A minibinder for the Paenibacillus HK97 gp10 family phage protein

The binder covers a broad, largely hydrophobic surface of the HK97 gp10 family phage protein from Paenibacillus, formed by helices rich in aromatic residues and methionine and by a neighboring strand that bears lysines. All structures and binding effects described here are computed, not measured.

Target sequence: MSFRNGFKEYAEQMKRMTELVETETPTFVAQMGNRALAKTKKRTPVDQGLLRNGWRLSNVEREGDKWKVTLFNNTEYALYIEYGHRLVIGGKTKGRVKGRFMMTTSCKEVENEMPNHWMRFMRSLWKEAGSLD

Starting binder, 83 residues: MKKKRKFKFVLDIKDEIEEFIELLRKLDRALGELKYLKAKEEKGEDVDEEEILEKEKEFKELQEKLFDKPPDIFMKAFAKSKK

This is the structural model for those sequences.
């Protein structure tokens, strides 16, 4: 397809592609954030309904010259469930409750998947850039 | 207040996007150079065929880098965001 109709059409598609990448980066960031949110919720124990419903994803925001999305939880005990904690009874440590790592594992998985998601995102933008009549 | 301090996933790909845009600009420039050389050839002007082949190779390499494989530049972005 690249040279089927000549250089002029390809050059026009390249200009549109550049504009699309610049304008659609926040969309890609939001997609990656939503994937991390969904994975985190899925990993949260079913009997932890308040914790599961406490996961939030911010809007994509500009922070300085960066695009940022924040996955967080407002539940006060989320940290202890995420990382685990000591079981202390009567001032003595009786054992340890293991961490669930719901957000940590999910974010790592999304980071590992991002190159392939970016490639698919880029191919979609390229198709869009070439479909203008 | 302390709710905002617990966990955050921060994605920072600005540098990687700028590198990707620079690659697109390089591709556009290579295309323009090929167009110029081919137009001269069609007019019967002397052109260096080796220069044309070299630019075609450059164009194909940039095209592959941008569209056919996960780019190395985004592998760096993920390393930056793993903190």
């Amino acid at each position: 397809m690249s040279f089927r109709n000549g250089f002029k059409e390809y050059a026009e598609q390249m200009k549109r592609m550049t504009e699309l990448v610049e304008t659609e980066t926040p969309t890609f960031v939001a997609q990656m954030g939503n994937r991390a949110l969904a994975k985190t919720k899925k990993r949260t124990p079913v009997d932890q309904g308040l914790l599961r419903n406490g996961w939030r994803l911010s809007n994509v925001e500009r922070e300085g010259d960066k695009w940022k999305v924040t996955l967080f939880n407002n539940t006060e005990y989320a940290l202890y469930i995420e990382y685990g904690h000591r079981l202390v009874i009567g001032g003595k440590t009786k054992g340890r409750v293991k961490g669930r790592f719901m957000m940590t594992t999910s974010c790592k998985e999304v980071e590992n998947e991002m190159p392939n998601h970016w490639m698919r995102f880029m191919r979609s933008l390229w198709k869009e850039a070439g479909s203008l009549d | 207040m302390k709710k905002k301090r617990k966990f955050k996933f921060v994605l920072d790909i600005k540098d990687e996007i700028e590198e990707f845009i620079e690659l697109l600009r390089k591709l556009d420039r290579a295309l323009g150079e090929l167009k110029y050389l081919k137009a001269k050839e069609e007019k019967g002007e002397d052109v260096d065929e080796e220069e044309i082949l070299e630019k075609e190779k450059e164009f194909k390499e940039l095209q592959e880098k941008l569209f056919d494989k996960p780019p190395d530049i985004f592998m760096k972005a993920f390393a930056k965001s793993k903190k």

Each design makes one or more replacements in the incumbent, the best binder so far.

1. I21→L alters a residue in the binder's first helix that rests against target V21 and E22. Predicted affinity shows no real departure from the incumbent, which stays. Leucine keeps both contacts, as might be expected of an equally large hydrophobic side chain, although binder L24 loses target M14.

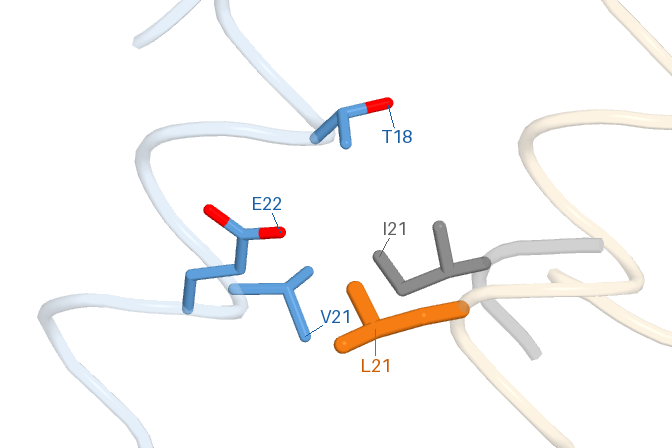
I21→L beside target T18, V21 and E22, with the old side chain gray, the new one orange and target residues blue. Dashes in these pictures mark polar contacts in a single prediction; the text counts only contacts that most of the models share.

2. L11→F, D12→L and L31→K come together. L11, in the binder's strand, touches target V29, M32 and M114; D12 forms a salt bridge with target K66; and L31, in the first helix, meets target F3, F7, Y10 and A11. The set weakens predicted affinity and is dropped. No reliable pose emerges. Crowding, a lost charge pair or a charge in an aromatic patch could each be responsible.

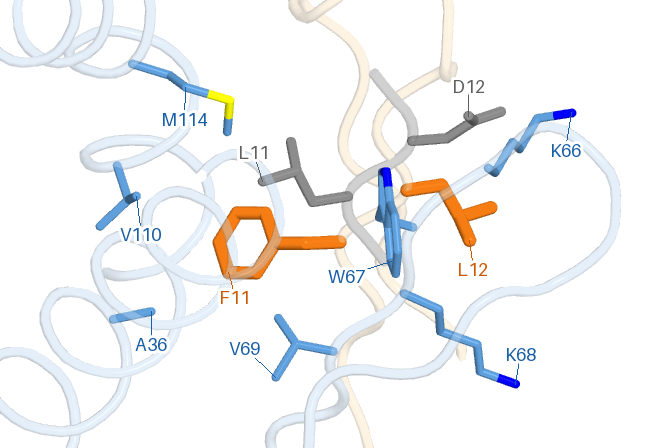
L11→F and D12→L with target A36, K66 to V69, V110 and M114.

3. D12→E, M75→N and S81→L change the partner of target K66 and two third-helix residues: M75 grazes target P115, and S81 hydrogen-bonds to target E111. The computed affinity roughly equals that of the incumbent, which remains. Glutamate preserves the salt bridge, while N75 and L81 make no lasting contact. The serine's bond seems dispensable, though a new backbone bond between binder I13 and target W67 may compensate.

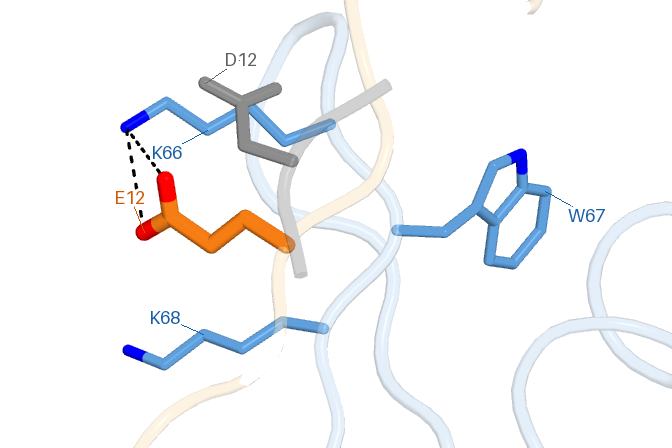
D12→E with target K66, W67 and K68.

4. S81→W exchanges the serine bonded to target E111 for tryptophan. The variant is predicted to bind less strongly and is set aside. It cannot be placed with confidence. Since design 3 tolerates losing the hydrogen bond, the ring's bulk is the likelier cause.

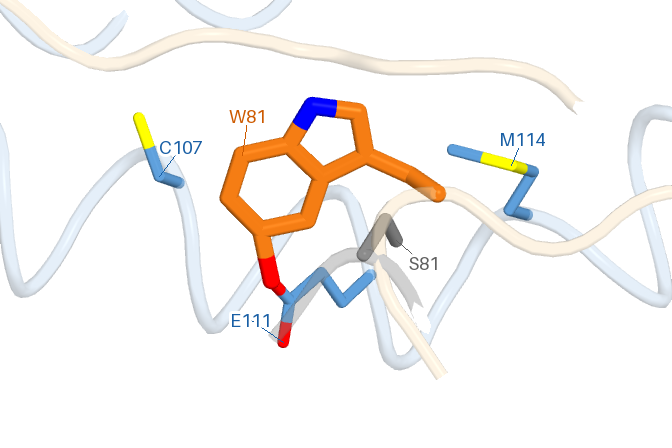
S81→W with target C107, E111 and M114.

5. K2→P, K69→H and F74→M affect two loop lysines, which brush target E76 and M119 respectively, and a third-helix ring lying against target W118. Judged against the incumbent, they confer diminished binding in the prediction and are not kept. The pose is uncertain. Losing an aromatic contact is a plausible cause, but the three effects cannot be separated.

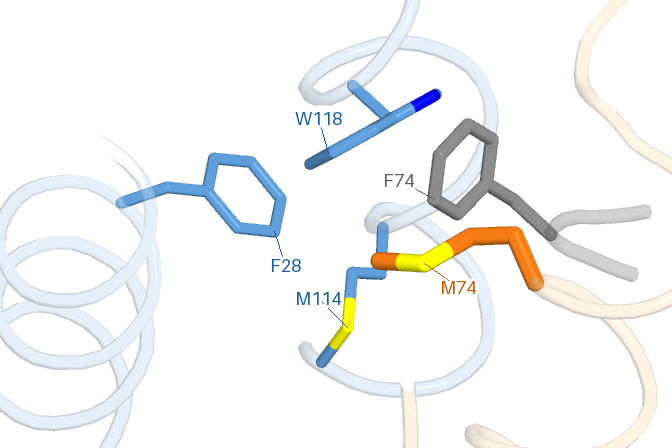
F74→M with target F28, M114 and W118.

6. K8→R, F78→R and S81→A span the binder's strand and third helix. K8 touches target T70 near the like-charged target K68, F78 lies on target E111 and M114, and S81 bonds to that same E111. Predicted binding is about unchanged, so the incumbent stands. R8 sits as the lysine does, while R78 and A81 hold no steady contact, suggesting that this end of the helix contributes little.

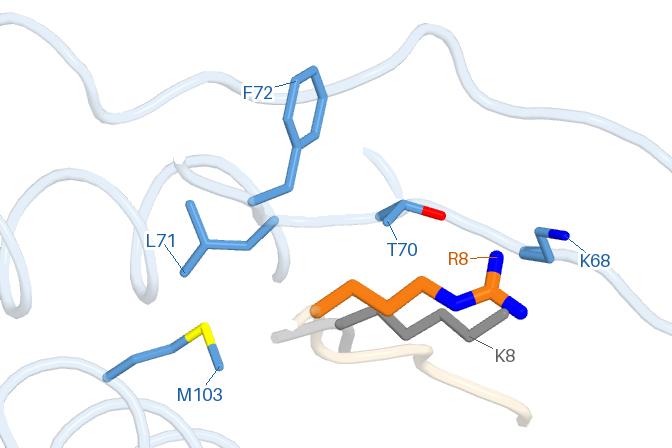
K8→R with target K68, T70, L71, F72 and M103.

7. L34→E puts an acid in place of a first-helix leucine that touches target F7. Modelled affinity declines from the incumbent, and leucine stays. There is no dependable pose, but a carboxylate beside an aromatic ring would probably shed water without gaining a partner.

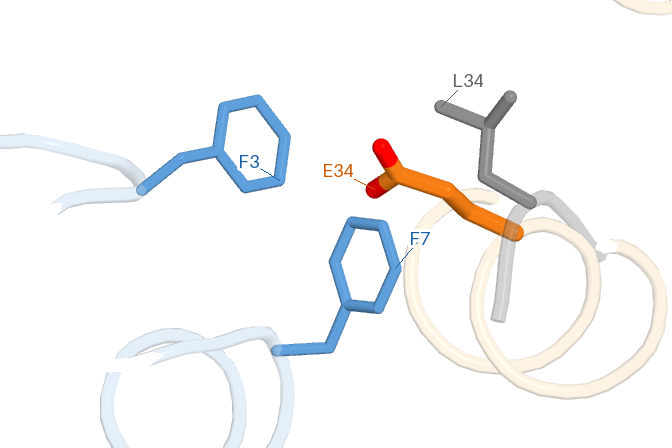
L34→E, laid onto the earlier design's pose, with target F3 and F7.

8. L11→A, D12→L and K14→L alter the leucine against target V29, M32 and M114, the aspartate paired with target K66, and a first-helix lysine touching target D65. The combination weakens expected affinity and is discarded. Its placement is unresolved. A cavity at binder position 11, or the removal of charges that complement the target, may be to blame.

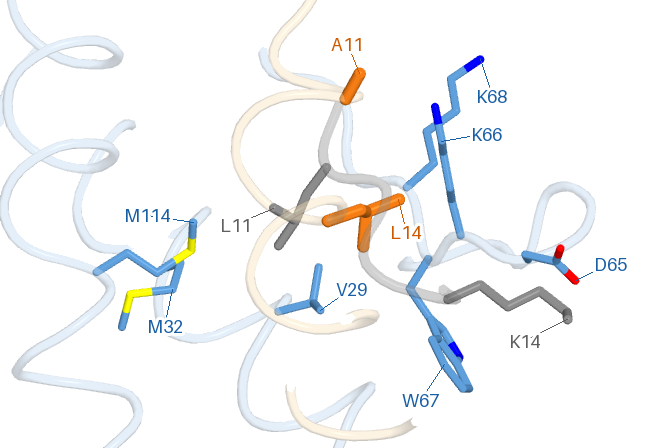
L11→A and K14→L with target V29, M32, D65 to K68 and M114.

9. I21→M changes the isoleucine next to target V21 and E22. The predicted affinity far exceeds that of the incumbent, and this design takes its place. M21 touches target T18 and V21, while farther along the helix binder D28 gains target M14 and binder L34 gains target F3. Because leucine makes no difference here, methionine's reach and flexibility probably matter more than hydrophobicity alone.

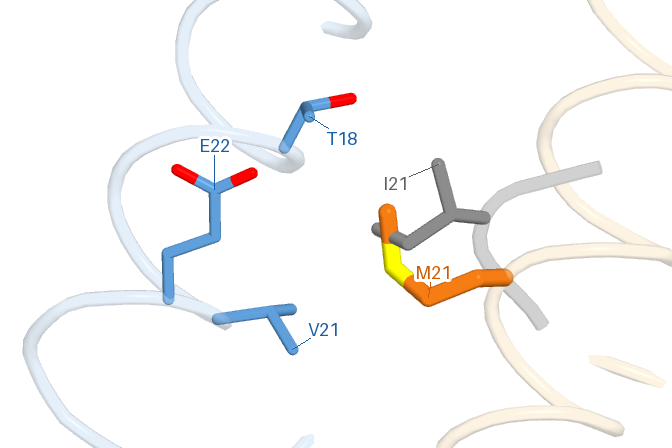
I21→M with target T18, V21 and E22.

10. L11→F, D68→E and P71→L are combined. L11 now shares a backbone hydrogen bond with target V69 and touches target V29, M32 and M114. In a binder loop, D68 pairs with target R123 and P71 meets target P115 and W118. The variant is predicted to bind far less strongly and is dropped. The pose shifts: F11 only skims target T25 and D65, E68 loses the salt bridge, L71 grazes target R123, and binder F9 loses its backbone bond to target L71. Disrupted strand pairing may explain much of the loss.

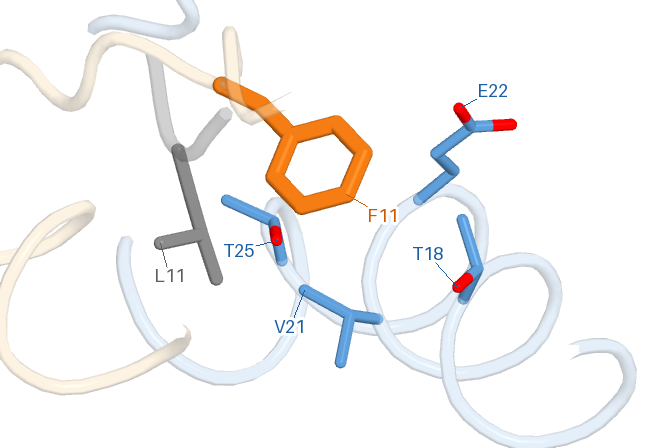
L11→F with target T18, V21, E22 and T25, the old binder laid onto the new pose.

11. K8→R, D15→E, I17→V and I73→V each preserve chemical class. K8 touches target T70 and F72, and first-helix I17 touches target T25 and W118. Binder D15 and I73, in the first and third helices, have no regular partner. Judged against the incumbent, the set confers improved predicted binding and is carried forward. R8 keeps its contacts, E15 stays free, V17 retains only target W118, and V73 reaches target F3. Binder I13 gains a backbone bond to target W67, but contacts are also lost elsewhere, and no single replacement can be credited.

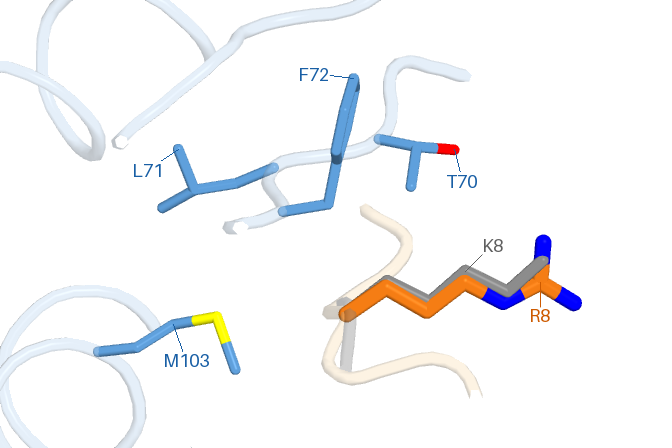
K8→R with target T70, L71, F72 and M103.

12. V10→H, D12→N, L31→K and F74→V involve two regions. V10 touches target K68, and D12 touches target K66 and K68. L31 meets target F7 and Y10, while F74 is now modelled against target F3, G6, F7 and Y10. Computed binding is greatly reduced, and none is kept. Without a trustworthy pose, one inference is that adding a charge and removing a ring spoils packing on the target's aromatic patch.

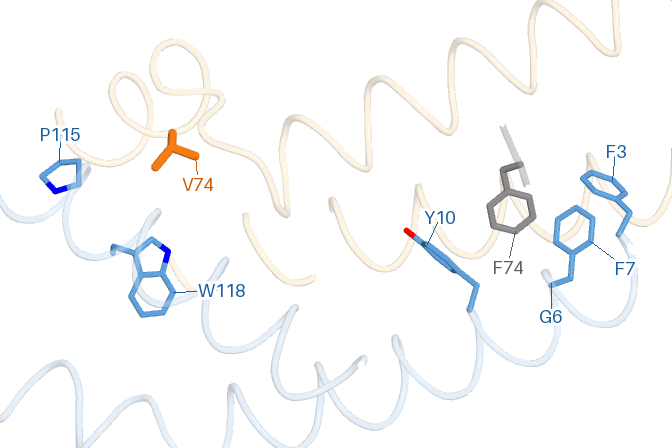
F74→V, laid onto the earlier design's pose, with target F3, G6, F7, Y10, P115 and W118.

13. K35→N shortens a first-helix residue that leans on target F7. Predicted affinity improves over the incumbent, and the replacement is adopted. N35 touches both target F3 and F7, and binder M21 and D28 regain target V21 and M14, although binder F67 loses a backbone bond to target R123. A compact, neutral amide probably suits these rings better than a long, charged chain.

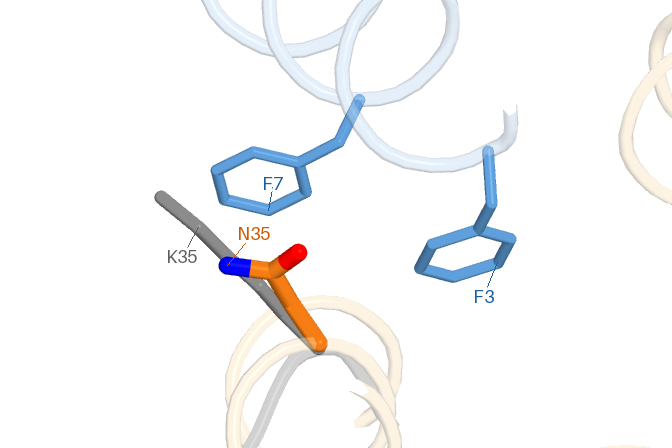
K35→N with target F3 and F7.

14. D28→A trims a first-helix aspartate that rests on target M14. This leaves modelled affinity essentially as is, and aspartate is retained. Alanine scarcely reaches the methionine, so that contact appears to count for little.

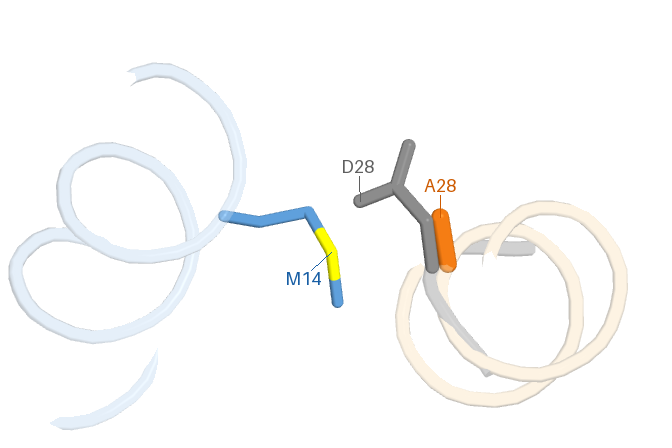
D28→A with target M14.

15. L11→R, L31→F and F74→A replace three hydrophobic residues. L11 bonds through its backbone to target V69 and touches target V110 and E111. L31 and F74 share target F7 and Y10, with F74 also covering target F3 and G6. The expected affinity trails far behind that of the incumbent, which stays. No pose is credible. A buried charge in the strand or reshaped packing on the aromatic patch could be the cause.

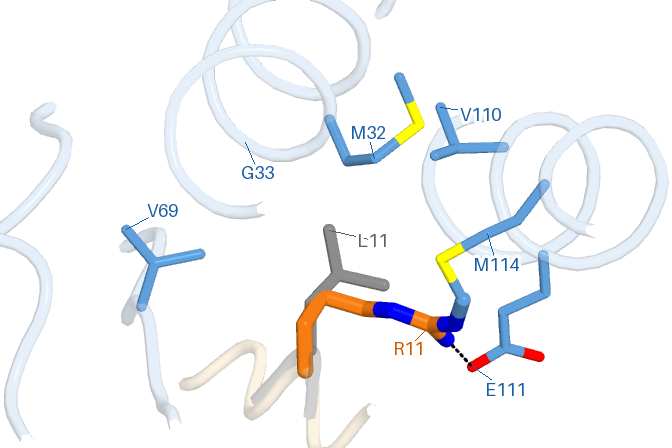
L11→R with target M32, G33, V69, V110, E111 and M114.

16. F9→Y, V17→K and K38→M fall in the strand and first helix. F9 bonds through its backbone to target L71 and touches target M103, C107 and E111; V17 meets target W118; and K38 meets target F3. The variant is predicted to bind more strongly and becomes the incumbent. Those contacts all persist, while Y9 adds a hydrogen bond to target E111 and K17 a salt bridge to target E22. M38 offers target F3 an uncharged neighbor. Each could help, but none is tested alone.

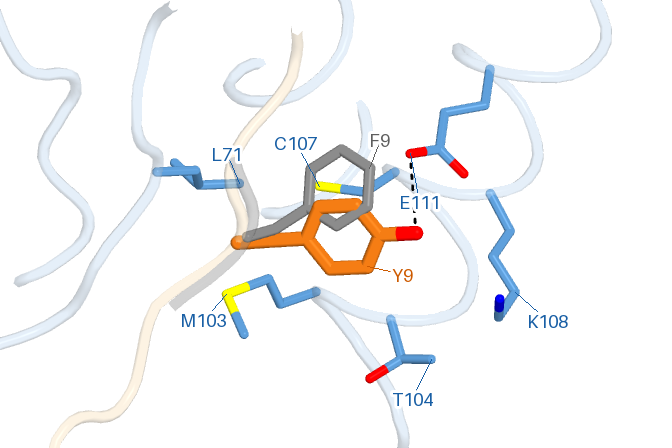
F9→Y with target L71, M103, T104, C107, K108 and E111.

17. D12→E lengthens the loop acid that pairs with target K66 and touches target K68. Predicted binding is sharply diminished relative to the incumbent, so aspartate stays. The salt bridge survives, but the contact with target K68 goes, and binder I13, E16 and D28 lose target M114, P115 and M14 respectively. Other contacts form, so the size of the drop is not well explained. Its tolerance in design 3 suggests that glutamate's effect depends on the surrounding sequence.

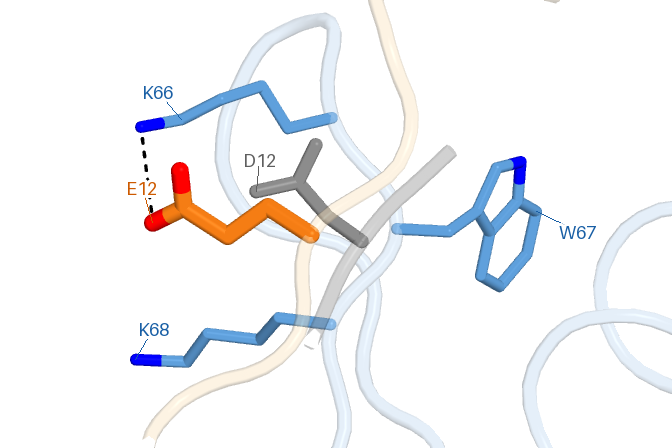
D12→E with target K66, W67 and K68.

18. F74→A removes the ring lying across target F3, G6, F7 and Y10. Binding is reduced in the prediction, and phenylalanine is kept. Alanine reaches only target Y10, and binder E42 loses its salt bridge to target R4, though binder D68 gains one to target R123. A broad side chain is probably needed to cover this patch.

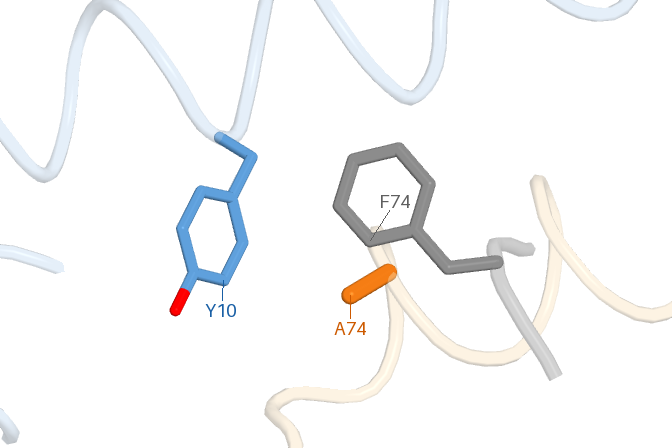
F74→A with target Y10, the old binder laid onto the new pose.

The best binder overall is design 16, predicted to bind far better than the start. It carries K8→R, F9→Y, D15→E, I17→K (by way of valine), I21→M, K35→N, K38→M and I73→V.

Final sequence: MKKKRKFRYVLDIKEEKEEFMELLRKLDRALGELNYLMAKEEKGEDVDEEEILEKEKEFKELQEKLFDKPPDVFMKAFAKSKK

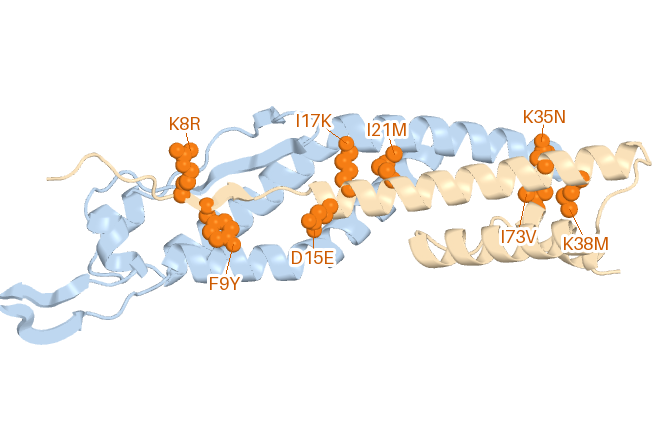
The whole final complex, with the target pale blue, the binder pale orange and side chains that differ from the start as orange spheres.

The predictions favor a binder that covers the target's helices with mostly uncharged side chains and pairs with its strand. The best-supported helical choices are a flexible methionine at binder position 21, beside target V21, and leucine at 34, asparagine at 35 and phenylalanine at 74 around the patch formed by target F3, F7 and Y10. Along the strand, binder Y9 and L11 bond to the backbone of target L71 and V69, and a short acid at 12 meets target K66 and K68. Binder Y9 and K17 supply polar partners for target E111 and E22, though their support, like that for binder L11, L31 and M38, comes only from grouped replacements. Binder F7, I13, F20 and F67 make broad hydrophobic contacts but are untested.

The predictions disfavor an acid at binder position 34, alanine at 74, tryptophan at 81 and, in the final context, glutamate at 12. Every design that replaces binder L11 or L31 also fares worse, so leucine remains the safer choice at both.